# Mutating an antibody Fv against a Streptomyces ANTAR domain-containing protein

The surface covered by the binder was a mostly helical face of an ANTAR domain-containing protein from Streptomyces. It combined a hydrophobic patch with a charged, largely basic stretch near the C terminus.

Target sequence: MRAGEVAWGDDLLDPAVVELRAEIARLRRGLSDRAVIDQALGMMMALVPCPHEQAGDLLMDVARRCGLSRREVAVALVATSEGSPFPEHLDHALRGALRRLHKAEGKS

Starting Fv: VH: QVQLQQSGAELVRPGTSVKISCKASGYTFMFSLIGWVKQRPGHGLEWIGDILLFSGSTNYNEKFKGKATLTADTSSSTAYMQLSSLTSEDSAVYFCATGALFPDYWGQGTTLTVSS VL: DIQMTQSSSSFSVSLGDRTTITCKASEDIKGNVAWFQQKPGNAPRLLISGAKNLQTGVPSRFSGSGSGKDYTLSITSLQTEDVATYYCQQTQSARDTFGGGTKLEIK

In silico complex, binder last:
């Protein structure tokens, strides 16, 4: 348990290591965000159902209406597959987004 | 293909309640809005409300609040509309439909007759 | 609520003729209108969404137009299968309202 138990001075002394670790964390966060967004897109593609482009539009519509990131909406959507309730304000936005999706489908 | 099958015709007395079902097949029911529409001769089509099956949330025409109650059972892919305190003005054909504001799929209709 | 008015309850039209059905909203609905066809004993069928967008499988003799409060459904070269009642529906508000319907009959 040497690496995780006590803050050791080698992290404090090397600015290049600190910078690389910050960059790795940013990259890992970006990959994690993409994974959950892809899961939510897959849910929408299967459960609406709709093509990938329309699933992206739907996710973005909900996010914009709620003042949230796509990741935050995606997390809430994916959590419902594990039994978590869907927040009321997201549900209201999803209802509106589904209605708008059908209007856009009719334009093509 | 998507099909919406509604329960059969109802003949009921005033003051009672009725529950009409709408069973979906060939469709992922979870993220659908199921809407309900009333049709009487001389009155055309009236939107009653809709339900988002994913969450059970509902949206009602104000005219039908207190009259209609929308519910759903996602395990059976069935939406329900209960009409209460029935009067002769509730005699109509009732449709369920999917596809949100522009429903592409409609049930066959359920005729309700309220008679003394 | 937005009221939708179809001024004619019925028309008698000859086969092959052009006809138009009008629908007026009580306020600007910005093209958020749908048109439905209904034959006796059947559920309504969506023909046009967004005032102008013809649905898949609907014959090209049907078209929609209009803006603001005033919208039309046009049928060119009327055929026997077009004998039906036609409804407009506004979709501007969450409280979807329908027009009273216009029945087409053959002369």
């Amino acid at each position: 348990m040497r690496a995780g138990e006590v803050a050791w001075g080698d992290d404090l002394l090397d600015p290049a290591v600190v910078e690389l670790r910050a960059e790795i964390a940013r990259l890992r966060r970006g990959l994690s965000d993409r994974a959950v967004i892809d899961q939510a897109l897959g849910m929408m593609m299967a459960l609406v159902p709709c093509p990938h482009e329309q699933a992206g539009d739907l996710l973005m519509d909900v996010a914009r209406r709620c003042g949230l990131s796509r990741r935050e909406v995606a997390v809430a959507l994916v959590a419902t597959s594990e039994g978590s309730p869907f927040p009321e304000h997201l549900d209201h936005a999803l209802r509106g987004a589904l209605r708008r999706l059908h209007k856009a489908e009719g334009k093509s | 293909q998507v099909q919406l099958q509604q329960s059969g015709a109802e003949l009921v007395r005033p003051g009672t309640s009725v529950k009409i079902s709408c069973k979906a097949s060939g469709y992922t029911f979870m993220f659908s809005l199921i809407g309900w529409v009333k049709q009487r001769p001389g009155h055309g089509l009236e939107w009653i409300g809709d339900i988002l099956l994913f969450s059970g949330s509902t949206n009602y025409n104000e005219k039908f609040k207190g009259k209609a109650t929308l519910t759903a059972d996602t395990s059976s892919s069935t939406a329900y509309m209960q009409l209460s305190s029935l009067t002769s003005e509730d005699s109509a054909v009732y449709f369920c439909a999917t596809g949100a504001l522009f429903p592409d799929y409609w049930g066959q209709g359920t005729t309700l007759t309220v008679s003394s | 609520d937005i009221q939708m008015t179809q001024s004619s309850s019925s028309f008698s039209v000859s086969l092959g003729d052009r006809t138009t059905i009008t629908c007026k909203a009580s306020e600007d609905i910005k093209g958020n209108v749908a048109w439905f066809q209904q034959k006796p004993g059947n559920a309504p069928r969506l023909l046009i969404s967004g005032a102008k967008n013809l649905q898949t499988g609907v014959p090209s003799r049907f078209s929609g137009s209009g803006s603001g409060k005033d919208y039309t459904l046009s049928i060119t070269s009327l055929q026997t299968e077009d004998v039906a009642t036609y409804y407009c529906q506004q979709t501007q508000s969450a409280r979807d309202t329908f027009g009273g319907g216009t029945k087409l009959e053959i002369k």

All structures and binding changes came from computer prediction, not from experiments. Binder residues carry HC (heavy chain) or LC (light chain), and residues without a prefix belong to the target. Numbering runs sequentially along each chain rather than following an antibody scheme. Each round was built on the current lead and compared with it.

## Round 1: HC p.Ser32Asp/p.Phe54Ile/p.Ser55Asp

Edited by HC p.Ser32Asp/p.Phe54Ile/p.Ser55Asp, the binder was predicted to bind less strongly, and the starting design stayed the lead. The variant could not be placed reliably, leaving only the old contacts to interpret. In CDR-H1, HC Ser32 had grazed Val48. In CDR-H2, HC Phe54 had rested against Thr80, Phe86 and Leu94, and HC Ser55 had hydrogen-bonded to Asp91. A carboxylate beside Asp91 might have been repelled, and isoleucine offered less surface than the ring, but these effects were not separated.

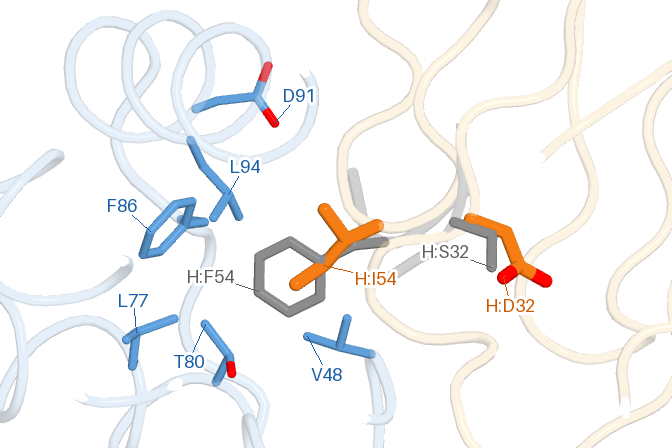
HC p.Phe54Ile/p.Ser32Asp laid onto the earlier pose near Val48, Thr80, Phe86 and Leu94, with old side chains gray, new ones orange and target residues blue. These views use one predicted model apiece and draw its polar contacts as dashes; the discussion ignores those that don't recur across predictions.

## Round 2: LC p.Ala94Asp

With LC p.Ala94Asp, the modelled binder held the target more firmly and became the current lead. This CDR-L3 alanine had only brushed Arg99. The aspartate lay lightly against His92 and Arg99, while HC Leu101 gained contact with His102. No salt bridge appeared at this stage, though a negative charge plausibly suited the basic surroundings.

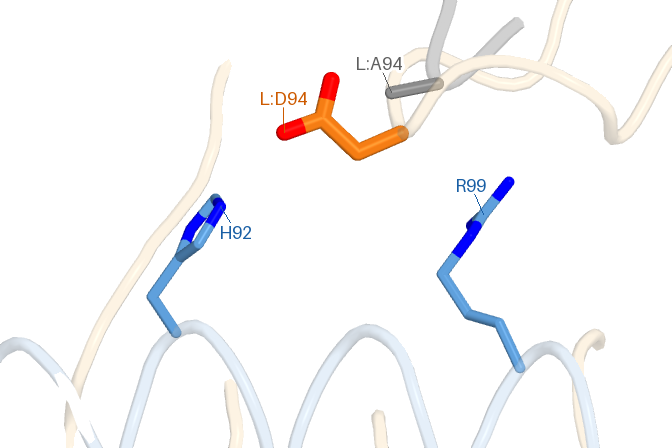
LC p.Ala94Asp beside His92 and Arg99.

## Round 3: HC p.Phe102Ala, LC p.Val33Leu/p.Thr91Ser

The predicted verdict on HC p.Phe102Ala with LC p.Val33Leu/p.Thr91Ser was roughly neutral for binding, so the mutations were not kept. In CDR-H3, HC Phe102 had leaned on His102, whereas the alanine met Glu105. LC Ser91 kept the threonine's backbone hydrogen bond to Lys103 and added one to Arg99, but lost the packing against Lys103. LC position 33 made no lasting contact in either form. Gains and losses may have cancelled.

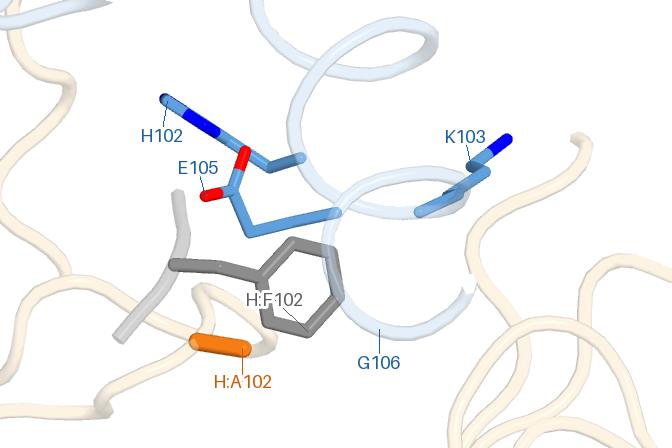
HC p.Phe102Ala with His102, Lys103, Glu105 and Gly106.

## Round 4: HC p.Thr58Asp

Once edited by HC p.Thr58Asp, the binder was expected to bind less strongly, and the mutation was dropped. HC Thr58 in CDR-H2 had sat at the fringe of Arg95, and the variant gave no trustworthy binding mode. That slight contact did not explain the loss. Placing an acid near an arginine was evidently not enough.

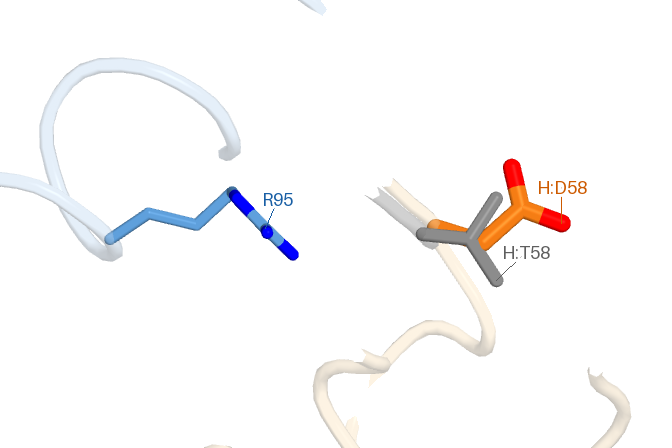
HC p.Thr58Asp near Arg95.

## Round 5: HC p.Leu52Phe/p.Ala100His, LC p.Thr91Phe

With HC p.Leu52Phe/p.Ala100His and LC p.Thr91Phe, the binder held the target more firmly in the prediction, and all three entered the current lead. In CDR-H2, HC Leu52 had packed against Arg95 alone; the phenylalanine spread across Asp91, Leu94, Arg95 and Leu98. HC position 100 traded a faint contact with His102 for one with Arg99. LC Phe91 still lay against Lys103, but its backbone hydrogen bond moved from there to Arg99.

Elsewhere, LC Asn32 gained a hydrogen bond to Lys103, HC Phe31 left Met43, and HC Ser32 lost a bond to the Val48 backbone. The broader coverage by HC Phe52 was a plausible contributor, although it was not isolated.

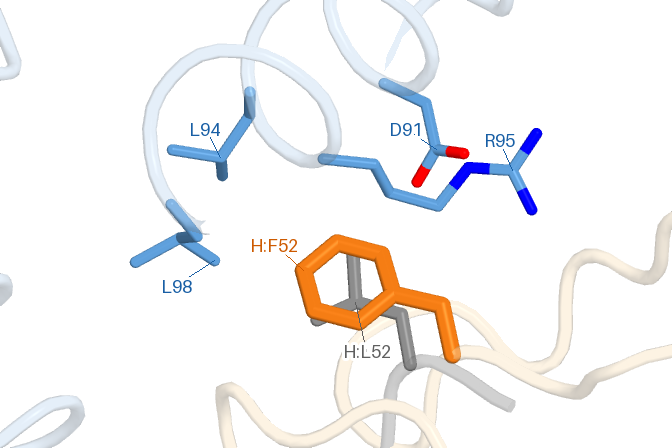
HC p.Leu52Phe against Asp91, Leu94, Arg95 and Leu98.

## Round 6: HC p.Phe54Tyr, LC p.Phe91Leu/p.Asp94Leu

The computed verdict on HC p.Phe54Tyr with LC p.Phe91Leu/p.Asp94Leu was strongly destabilizing for binding, and the lead stood. HC Phe54 had nestled among Leu77, Thr80, Phe86 and Leu94. Tyrosine retained only Thr80, adding a hydrogen bond to it, so its hydroxyl may have fitted this oily site poorly. LC Leu91 lost the Arg99 backbone bond and Lys103 packing, and LC Asn32 also released Lys103. LC Leu94 made closer contact with His92 and Arg99, but without the aspartate's complementary charge.

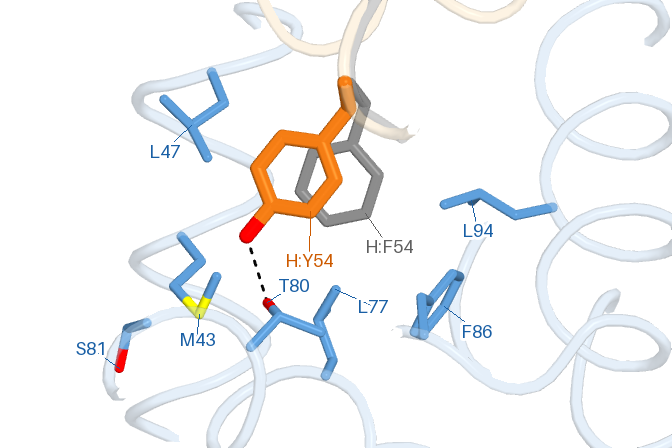
HC p.Phe54Tyr with Leu77, Thr80, Phe86 and Leu94.

## Round 7: HC p.Asp50Tyr, LC p.Gln55Asp/p.Phe91Tyr

Edited by HC p.Asp50Tyr and LC p.Gln55Asp/p.Phe91Tyr, the binder was predicted to bind far less strongly and was set aside. No dependable complex emerged. HC Asp50 in CDR-H2 had formed a salt bridge with Arg95, which tyrosine could not replace. LC Phe91 had engaged Arg99 and Lys103, while LC Gln55 in CDR-L2 had made no stable contact. Losing the charge pair was a reasonable but unproven cause.

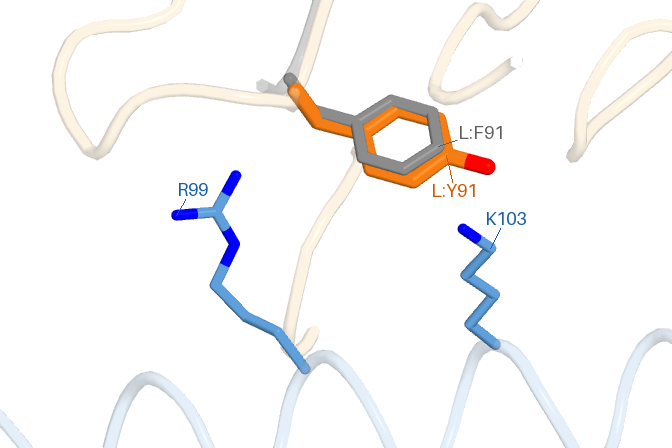
LC p.Phe91Tyr laid onto the earlier pose beside Arg99 and Lys103.

## Round 8: HC p.Phe54Ile

With HC p.Phe54Ile alone, the modelled binder held the target less firmly, so phenylalanine stayed. Isoleucine still met Thr80 and Phe86 but no longer reached Leu77 or Leu94, and LC Asn32 lost its bond to Lys103. Gains elsewhere did not compensate: HC Phe31 reached Met43, HC Ser32 bonded to the Val48 backbone, and HC His100 made a backbone bond with His102. Hydrophobicity alone seemed insufficient here, with the flat ring probably fitting better than a short branched chain.

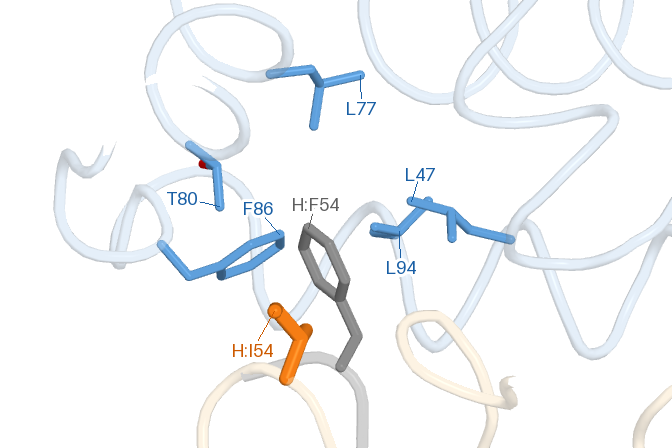
HC p.Phe54Ile among Leu47, Leu77, Thr80, Phe86 and Leu94.

## Round 9: HC p.Phe52Leu/p.Phe54Ala/p.Leu101Ala

HC p.Phe52Leu/p.Phe54Ala/p.Leu101Ala was judged strongly destabilizing for predicted binding and was not carried forward. HC Leu52 kept Leu94 and Arg95 but gave up Asp91 and Leu98, and HC Ala54 retained only Phe86. HC position 101 went from resting on Arg99 to skimming HC-adjacent target residue His102. HC Ser55 gained contact with Phe86, and HC Ser32 with the Val48 backbone. Removing both CDR-H2 rings probably left the hydrophobic patch poorly covered.

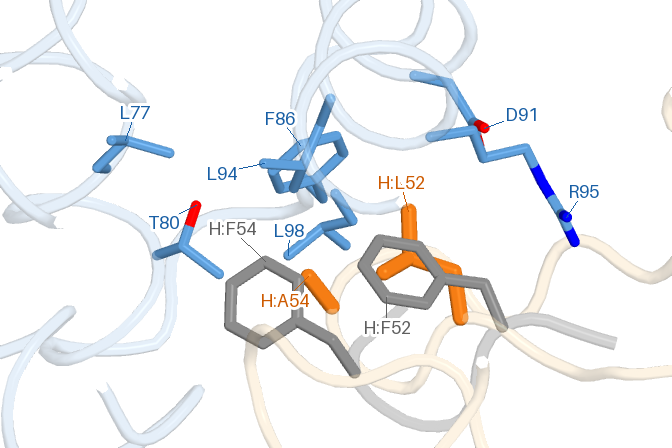
HC p.Phe52Leu/p.Phe54Ala with Leu77, Phe86, Leu94, Arg95 and Leu98.

## Round 10: HC p.Tyr27Phe/p.Phe31Lys, LC p.Phe91Gly

After HC p.Tyr27Phe/p.Phe31Lys and LC p.Phe91Gly, the binder was expected to bind far less strongly, and the lead was unchanged. The variant's placement was uncertain. In CDR-H1, HC Tyr27 had merely grazed Val48, but HC Phe31 had sat among Met44, Leu47, Val48, Leu77, Leu94 and Leu98. Burying a lysine there would probably have been costly. Glycine also removed the LC ring that had lain against Lys103, so the cause remained open.

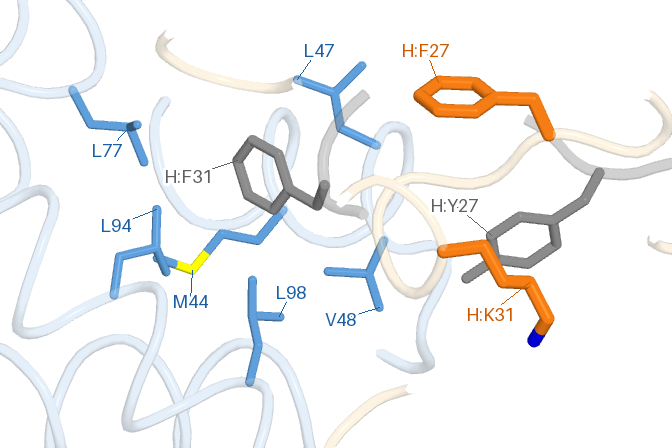
HC p.Phe31Lys/p.Tyr27Phe laid onto the earlier pose near Met44, Leu47, Val48, Leu94 and Leu98.

## Round 11: HC p.Phe31Trp

With HC p.Phe31Trp, the binder held the target about as firmly in the model, and the mutation was not adopted. Tryptophan preserved the contacts with Met44, Leu47, Val48, Leu77 and Leu94, but not Leu98, and LC Asn32 lost its bond to Lys103. The site apparently accepted a larger aromatic without rewarding it.

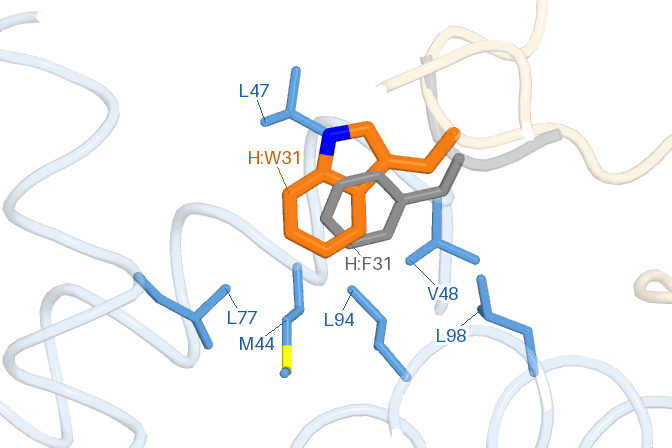
HC p.Phe31Trp among Met44, Leu47, Val48, Leu77, Leu94 and Leu98.

## Round 12: HC p.Phe52Ala/p.Phe54Ile, LC p.Asn53Arg

The predicted verdict on HC p.Phe52Ala/p.Phe54Ile with LC p.Asn53Arg was strongly destabilizing for binding, and the variant was discarded. It yielded no credible docked arrangement. The CDR-H2 rings that had covered Leu94 and its neighbours were both gone, and HC p.Phe54Ile had already been unfavorable alone. LC Asn53 in CDR-L2 had brushed Gly106 and Lys107, where an arginine might have added charge repulsion.

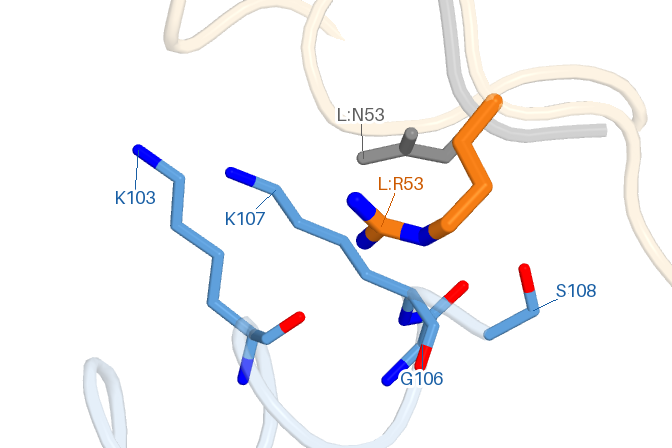
LC p.Asn53Arg laid onto the earlier pose near Lys103, Gly106, Lys107 and Ser108.

## Round 13: HC p.Ser32Gln/p.Leu101Ala, LC p.Ile29Val

Edited by HC p.Ser32Gln/p.Leu101Ala and LC p.Ile29Val, the binder was predicted to bind far more strongly and became the current lead. HC Ser32 had made no persistent contact in the previous lead, whereas the longer glutamine hydrogen-bonded to the Val48 backbone. HC Ala101 kept the leucine's contact with Arg99 and added His102. LC position 29, in CDR-L1, had no steady contact before or after.

Nearby, HC His100 gained a hydrogen bond to His102, and LC Gln92 a backbone bond to Lys103. LC Asn32 moved its hydrogen bond from Lys103 to the Ala104 backbone, while HC Leu33 left Arg95. The smaller HC Ala101 may have let the loops settle closer, but it had also been part of the much weaker prediction in round 9. No single mutation could be credited.

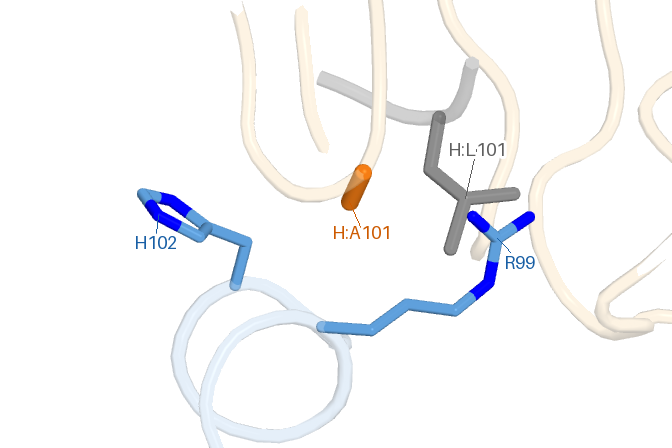
HC p.Leu101Ala beside Arg99 and His102.

## Round 14: HC p.His100Thr, LC p.Phe91Trp/p.Asp94Thr

With HC p.His100Thr and LC p.Phe91Trp/p.Asp94Thr, the modelled binder held the target far less firmly, and none was retained. LC Asp94 had by then formed a salt bridge with Arg99, which the threonine only skimmed. HC Thr100 kept the Leu98 contact and the hydrogen bond to His102, but lost the histidine's packing against His102. LC Trp91 reproduced the phenylalanine's contacts. LC Asn53 met Gly106, and LC Asn32 released Ala104. The missing charge and imidazole ring were both plausible causes.

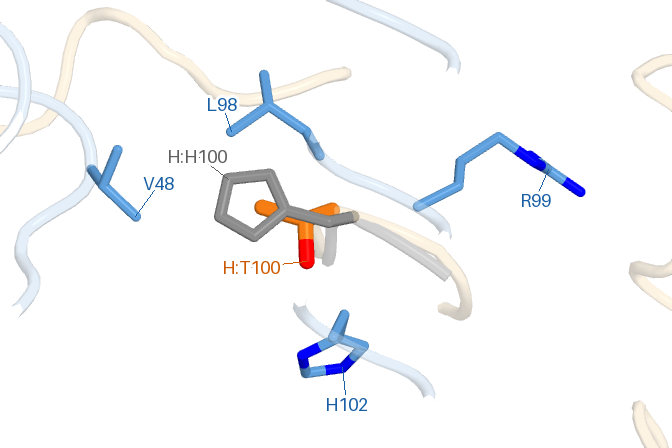
HC p.His100Thr with Val48, Leu98, Arg99 and His102.

## Round 15: HC p.Met30Leu/p.Pro103Thr, LC p.Asn32Ser

HC p.Met30Leu/p.Pro103Thr with LC p.Asn32Ser came out about neutral for predicted binding, leaving the lead in place. The binder shifted on the target. In CDR-H1, HC Leu30 exchanged the methionine's packing against Leu47 for a hydrogen bond between their backbones. LC Ser32 lost the asparagine's contacts with Lys103 and Ala104, and HC position 103 stayed disengaged.

HC Phe31 reached Leu77 and Leu98, and HC Leu33 regained Arg95. These gains may have offset further losses, namely the HC Ser57 backbone bond to Arg95, and the HC His100 packing with Leu98 and bond to His102.

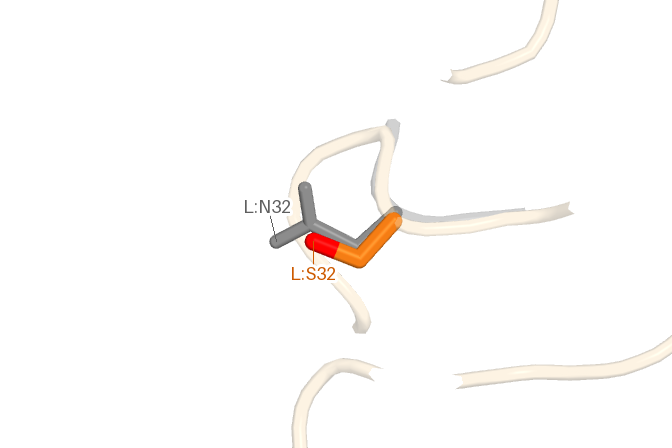
LC p.Asn32Ser with the old binder laid onto the new pose, and no target residue close enough to be drawn.

## The resulting design

The round 13 variant was the best overall, with a confidently modelled interface and far stronger predicted binding than the start. It carried HC p.Ser32Gln/p.Leu52Phe/p.Ala100His/p.Leu101Ala and LC p.Ile29Val/p.Thr91Phe/p.Ala94Asp.

Final Fv: VH: QVQLQQSGAELVRPGTSVKISCKASGYTFMFQLIGWVKQRPGHGLEWIGDIFLFSGSTNYNEKFKGKATLTADTSSSTAYMQLSSLTSEDSAVYFCATGHAFPDYWGQGTTLTVSS VL: DIQMTQSSSSFSVSLGDRTTITCKASEDVKGNVAWFQQKPGNAPRLLISGAKNLQTGVPSRFSGSGSGKDYTLSITSLQTEDVATYYCQQFQSDRDTFGGGTKLEIK

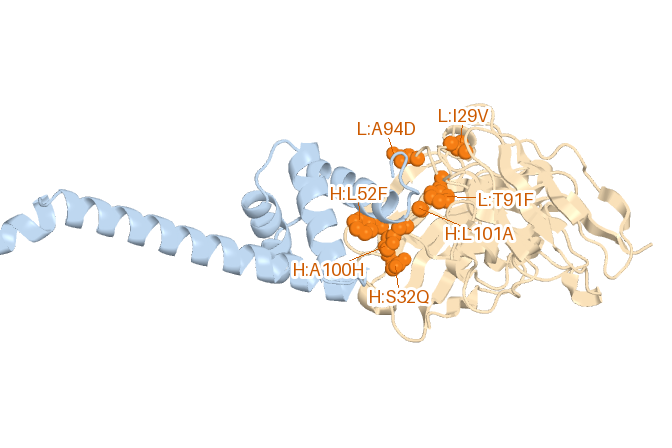
The whole final complex, with the target pale blue, the binder pale orange and side chains that differ from the start as orange spheres.

## What the predictions favored on this target

The predictions favored aromatic cover for the hydrophobic patch. HC Phe31 sat against Met44, Leu47, Val48 and Leu94, where tryptophan also served. HC Phe52 spanned Asp91, Leu94, Arg95 and Leu98, and HC Phe54 covered Thr80 and Phe86.

The arginines were matched by well-placed acids: HC Asp50 for Arg95, and LC Asp94 and LC Asp96 for Arg99. Neutral polar side chains supplied hydrogen bonds, from HC Ser55 and HC Ser57 to Asp91 and from HC Gln32 to the Val48 backbone. Toward the C terminus, the favored design set HC His100 and a small HC Ala101 against His102, and the LC Phe91 ring along Lys103.

The clearest changes to avoid were isoleucine at HC 54 and aspartate at HC 58, each unfavorable alone. Combined mutations also argued, less directly, against shrinking HC Phe52, charging HC 31 or HC 55, adding a hydroxyl to HC Phe54, and removing the acids at HC 50 or LC 94.